Q: Which surface of the target, a SLOG family protein from Actinomycetes, does this minibinder cover?

Target: MTDRRILITGSRAWQNGGLIGELLGQQIAYLDAGGTLTVVHGACPRGADAHAAQWVEETAAFYSRPDLTAWRIVAEPHPALWRPAGVFDKAAGFRRNAEMVNLGADLVLAFIRDRSKGATHTAHLAVDAGLVLRVYRETSA

Starting binder: DRTKEVPPPSEADHQEFKQIVKDFKKSIKKAVDSGASEEEWNRIREKYKADFLKFVEMEERKNQ

Here is the predicted structure of the unmutated complex.
């Protein structure tokens, strides 16, 4: 009966993918047998989104064995529509992030490197929507 | 309480988490190699959940 929906938001420069995987793996503890963990992210090819997508692919492969577990681990990617009328729309990423927040989540994990403005804005949207938010930071050395 | 900035995990916390995952994977490998029953698979899954719930509860207390 218990499923978990986790929204990943974060910097395109985020480096520590291991942390993202550890935090997502901990969410399995909240699943009942046969439960689904849905990892929602913005489908960016780099950074936090990419690390989350990679973790889902690796984790699904690990649990793909029919004799291992009934848990489902799936991604829900939300790519931005950068050219809705053929013209570059610089706000498309922010609109995509707002749409993801409006769908709701059991937990929002924000991974902010060097005060990234995009990830910080999505974190603020999550607060305004009343979602549970945990913010992780890293800085360039 | 809905919003929290979480400090970087300590090395000890990171190693504890890695040990939980390592033990789980070792149990899976053993179960596969031995042809484990459905009951044995359920026990392995429940232990993994219990270990992670304990770890998560300890992390929440540390960040109060």
């Amino acid at each position: 009966m218990t499923d978990r929906r986790i929204l990943i938001t974060g910097s395109r420069a985020w480096q520590n993918g291991g942390l993202i995987g550890e935090l997502l793996g901990q969410q399995i503890a909240y699943l009942d047998a046969g439960g689904t963990l849905t990892v929602v992210h913005g489908a960016c090819p780099r950074g936090a989104d990419a690390h989350a997508a990679q973790w889902v692919e690796e984790t699904a492969a690990f649990y793909s064995r029919p004799d291992l577990t009934a848990w489902r681990i799936v991604a829900e990617p939300h790519p931005a529509l950068w050219r809705p009328a053929g013209v570059f729309d610089k706000a498309a990423g922010f609109r995509r992030n707002a749409e993801m927040v409006n769908l709701g989540a059991d937990l929002v994990l924000a991974f902010i490197r060097d005060r990234s403005k995009g990830a910080t804005h999505t974190a603020h949207l999550a607060v305004d929507a009343g979602l549970v938010l945990r913010v992780y930071r890293e800085t360039s050395a | 309480d809905r919003t929290k900035e979480v400090p970087p995990p300590s090395e000890a916390d990171h190693q504890e988490f890695k040990q939980i995952v390592k033990d789980f994977k070792k149990s899976i490998k053993k179960a596969v190699d031995s042809g484990a029953s459905e009951e044995e698979w359920n026990r392995i899954r429940e232990k993994y959940k219990a270990d992670f719930l304990k770890f998560v509860e300890m992390e929440e207390r540390k960040n109060q």

A: Its short strand pairs with the target's strand at Leu133 to Arg137, while its two helices cover the target's helix around Gln26 and the stretch from Phe62 to Trp71. All structures and changes in binding here are computed, not measured.

Q: The starting binder is the current lead. Its Tyr48, in the second helix, rests against target Ile28 and Trp71. What does the replacement Y48W do?

A: It is predicted to diminish binding. No reliable pose emerges, but the larger ring may fit poorly.

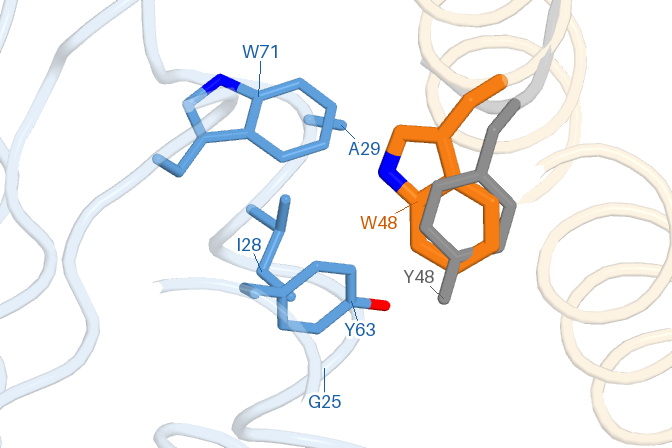
Y48W near target Ile28 and Trp71, with the old side chain gray, the new orange and target residues blue. Each close-up shows one of several predicted models, with close polar atoms joined by dashes; some don't hold up in repeat predictions, and the text doesn't count them.

Q: Binder Asp1, at the tip, only grazes target Arg134. What about D1E?

A: Predicted binding is essentially unchanged. Glu1 forms a backbone hydrogen bond to Arg134, apparently adding little.

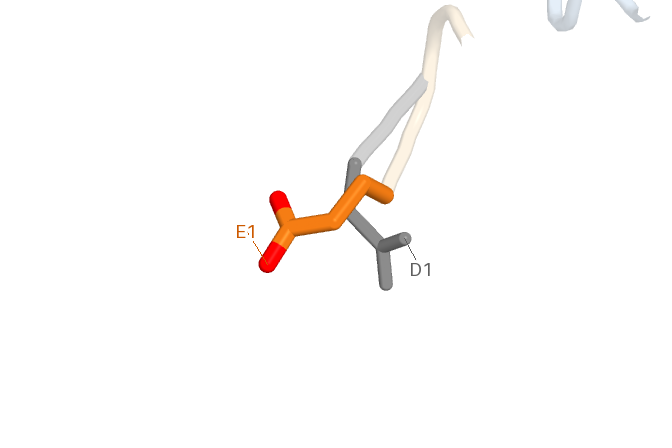
D1E, with no target residue close enough to draw.

Q: Binder Arg2, in the opening loop, touches target Gly130 and hydrogen-bonds to its backbone, while its own backbone bonds to target Leu133 and Arg134. And R2H?

A: This candidate is expected to diminish binding. Its pose is uncertain; histidine may be too short to reach Gly130.

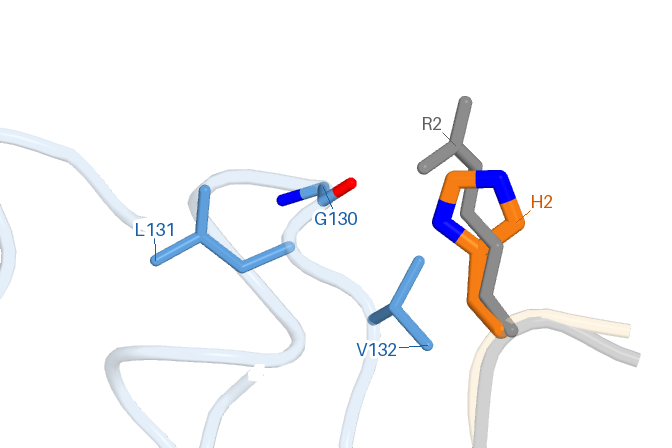
R2H beside target Gly130, Leu131 and Val132.

Q: Glu5, on the binder's strand, touches target Val135 and forms a salt bridge with target Arg137. How does E5D fare?

A: Binding is predicted to hold steady. Aspartate keeps both contacts, so a shorter acid seems sufficient.

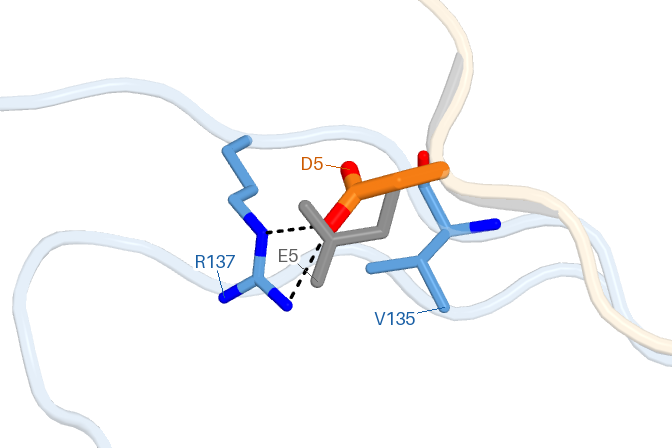
E5D beside target Val135 and Arg137.

Q: What if E5K, at that salt bridge, accompanies Y48W, beside target Ile28 and Trp71?

A: Together they are predicted to diminish binding greatly, with no dependable pose. The loss exceeds that of Y48W alone, plausibly because lysine repels Arg137.

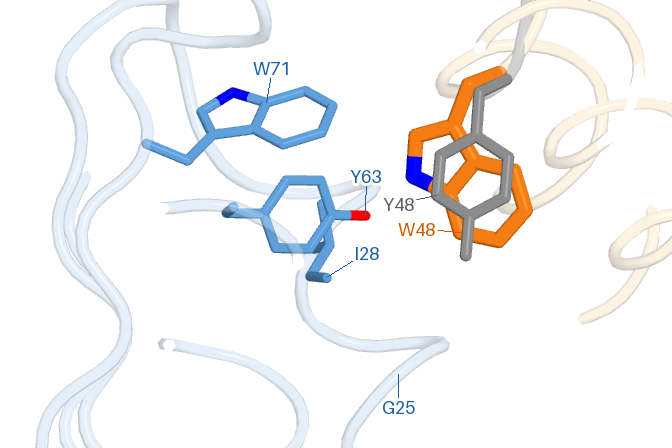
Y48W, overlaid on the earlier design's pose, near target Ile28, Tyr63 and Trp71.

Q: The binder's strand also sets Thr3 against target Leu133. What follows from T3R?

A: It is predicted to diminish binding sharply. No trustworthy pose shows why, though a long, charged side chain may crowd the strand pairing.

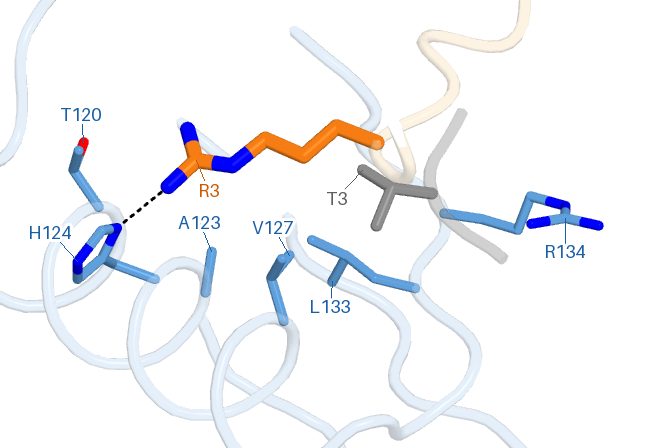
T3R near target His124, Val127 and Leu133.

Q: Val56, in the binder's second helix, contacts target Gln26. What does V56I do?

A: A boost in binding is predicted, making this the current lead. Ile56 keeps Gln26 and reaches target Tyr30, so its extra carbon probably buries more surface.

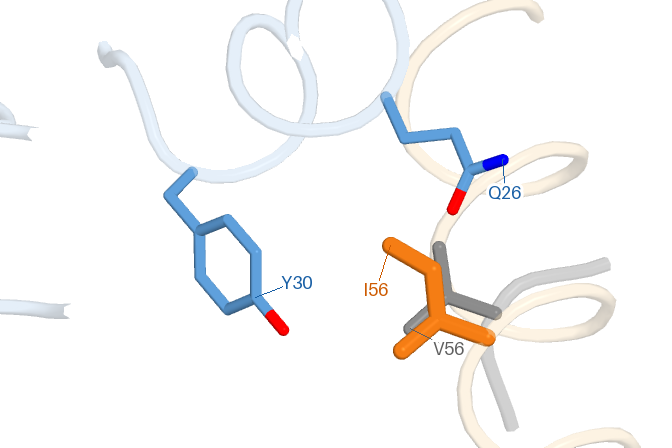
V56I beside target Gln26 and Tyr30.

Q: Binder Lys4 pairs through its backbone with target Leu133 and Val135 and lies against the target's like-charged Arg134. Binder Trp41, in the second helix, touches target Asp67 and Leu68, hydrogen-bonding to the Asp67 backbone. What about K4T with W41K?

A: Predicted binding stays about level, so neither is kept. Thr4 retains the pairing without the charge, while Lys41 keeps the hydrogen bond but loses the packing. The effects may be small or may cancel.

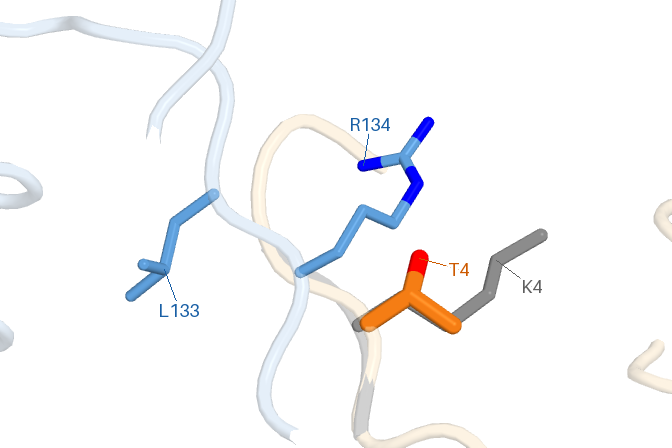
K4T beside target Leu133 and Arg134.

Q: His14, in the binder's first helix, hydrogen-bonds to target Glu22. And H14R?

A: Diminished binding is predicted. Arg14 forms a salt bridge with Glu22, so the contacts do not explain the loss.

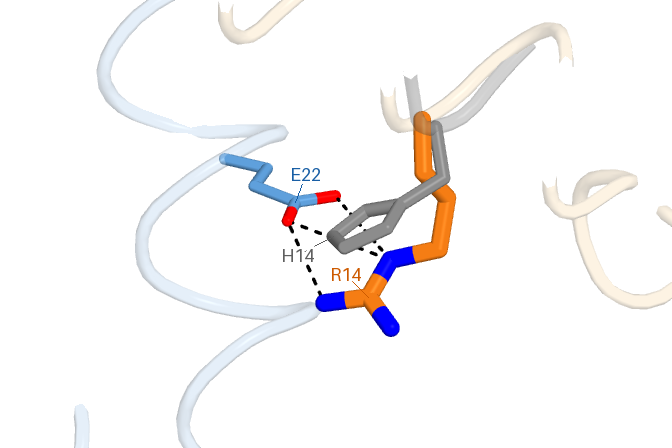
H14R beside target Glu22.

Q: Suppose R2L and H14F together replace the binder side chains that bond to target Gly130 and Glu22?

A: The pair is expected to diminish binding severely. The pose is unresolved, but neither new side chain can form those hydrogen bonds, and either could contribute.

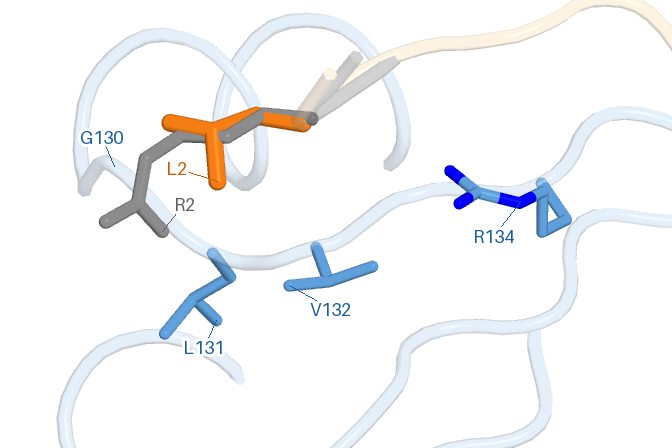
R2L near target Gly130, Val132 and Arg134.

Q: Back at binder Lys4, against target Arg134, what does K4L do?

A: It makes no appreciable difference to predicted binding. Leucine keeps the backbone bonds and the Arg134 contact, suggesting that the charge repulsion costs little.

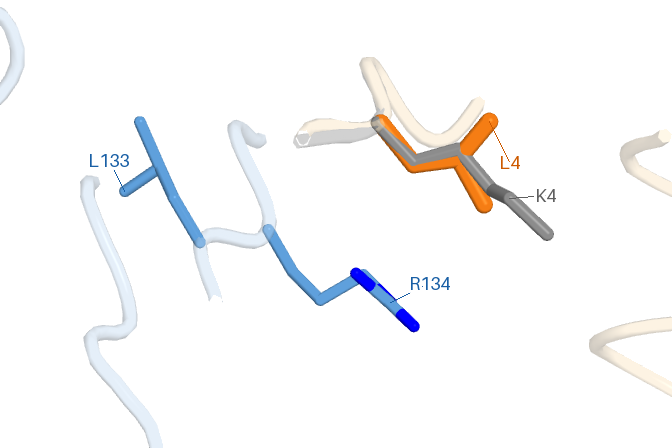
K4L beside target Leu133 and Arg134.

Q: And K4M, replacing the same lysine?

A: Computed binding again stays level. Methionine preserves the same contacts, so this position probably works mainly through its backbone.

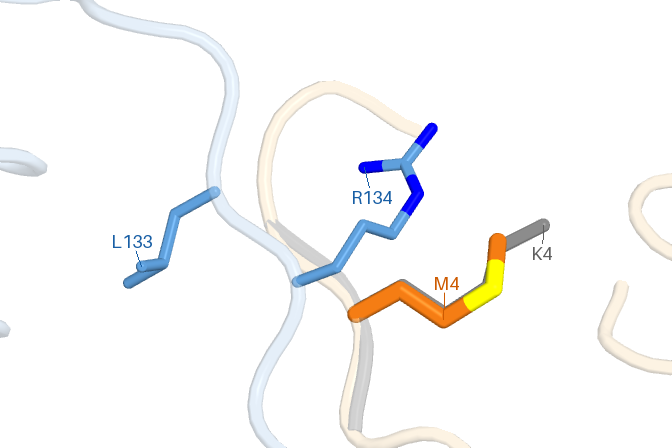
K4M beside target Leu133 and Arg134.

Q: In the current lead, Asp1 has a backbone hydrogen bond to target Arg134. How does D1K fare?

A: The reversal is predicted to diminish binding. That bond survives, although binder Lys49 loses contacts with target Leu31 and Trp71. Since glutamate is tolerated, positive charge near Arg134 may be the problem.

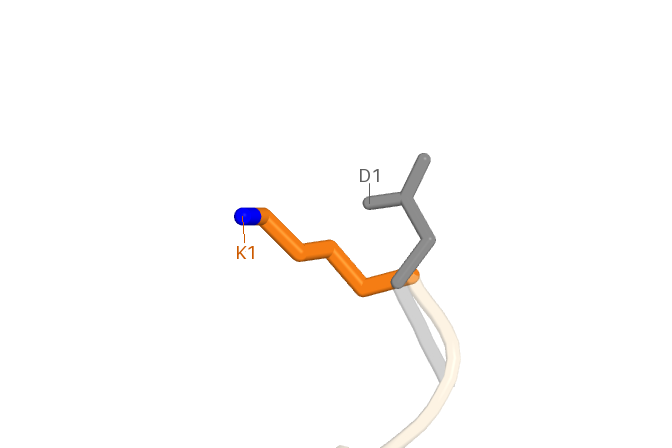
D1K, with no target residue near enough to show.

Q: Arg45, in the binder's second helix, lies against target Ala33 and Trp71. What about R45I?

A: Binding is expected to diminish. Ile45 keeps only Trp71, and binder Trp41 stops packing against target Asp67. Arginine's reach probably matters here.

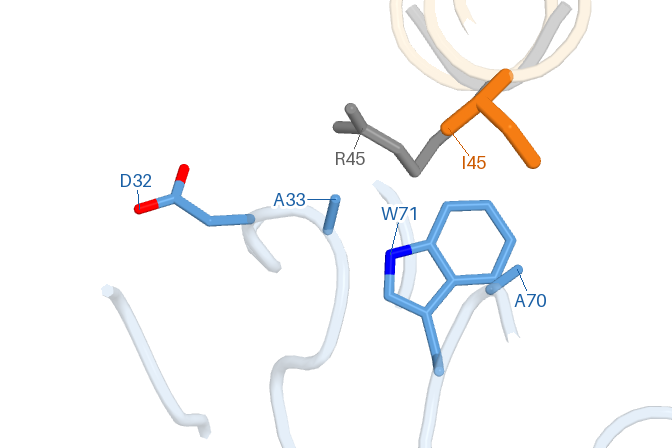
R45I near target Ala33, Ala70 and Trp71.

Q: Along that helix, binder Phe52 touches target Gln26. What does F52I do?

A: It is predicted to boost binding greatly, and joins V56I in the current lead. Ile52 contacts both Gln26 and target Ala29; a smaller, branched side chain may sit more snugly against the target's helix.

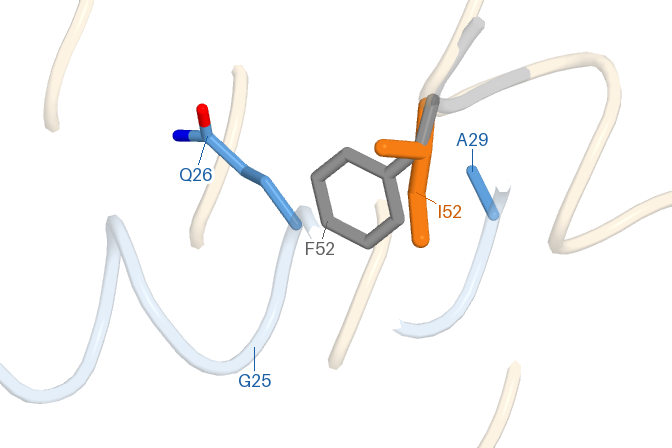
F52I beside target Gly25, Gln26 and Ala29.

Q: On the binder's strand, Thr3 touches target Leu133, while Val6 contacts target Arg134 and Tyr136 and pairs with target Val135. What about T3G with V6T?

A: Predicted binding diminishes steeply. Gly3 scarcely meets the target, Thr6 loses Arg134, and binder Arg2 and Lys4 lose backbone bonds to Leu133. Flexible glycine may fray the strand, and threonine adds polarity, but their effects cannot be separated.

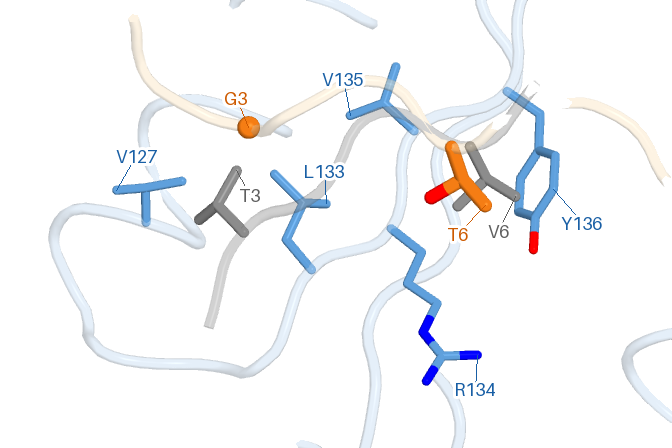
T3G and V6T near target Val127 and Leu133 to Tyr136.

Q: In the current lead's second helix, Trp41 touches target Leu68 and Phe55 touches target Gln26. How do W41K and F55Y fare together?

A: This candidate is predicted to boost binding and becomes the current lead. Lys41 trades the Leu68 contact for a hydrogen bond to the target's Asp67 backbone, Tyr55 stays against Gln26, and binder Val32 picks up Leu68. More polar side chains may suit these sites, but neither replacement appears alone, so neither takes the credit.

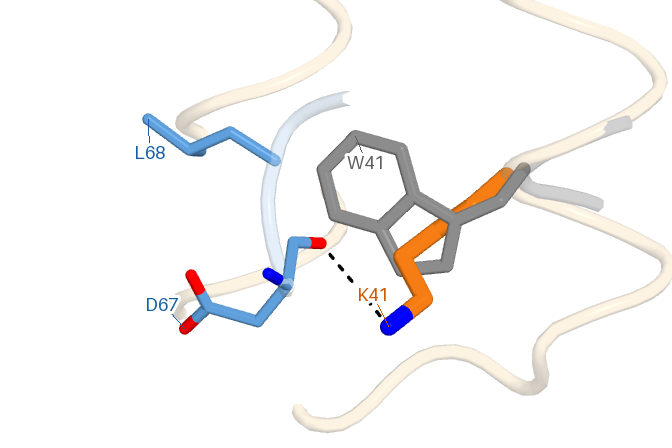
W41K beside target Asp67 and Leu68.

Q: Which candidate is best overall?

A: The one carrying W41K, F52I, F55Y and V56I, which together are predicted to boost binding far beyond the start, with a confidently modelled interface.

Final binder: DRTKEVPPPSEADHQEFKQIVKDFKKSIKKAVDSGASEEEKNRIREKYKADILKYIEMEERKNQ

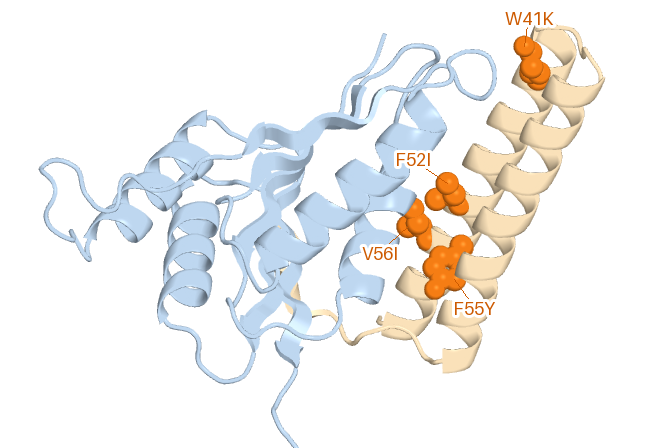
The final complex, with the target pale blue, the binder pale orange and side chains that differ from the start as orange spheres.

Q: What does this target want from a binder?

A: The predictions favor an intact strand paired with target Leu133 and Val135. In that part of the binder, they favor Arg2 reaching the target's backbone, compact Thr3 and Val6, and an acid at position 5 facing target Arg137. Position 1 accepts either acid, and position 4 tolerates several side chains.

On the binder's helices, they favor isoleucine at 52 and 56 against target Gln26, Ala29 and Tyr30, with Lys41 and Tyr55 as a pair. His14 is best left facing target Glu22, and Arg45 and Tyr48 against target Trp71.

They argue against positive charge at binder positions 1, 3 and probably 5, arginine at 14, tryptophan at 48, and shortening Arg2 or Arg45.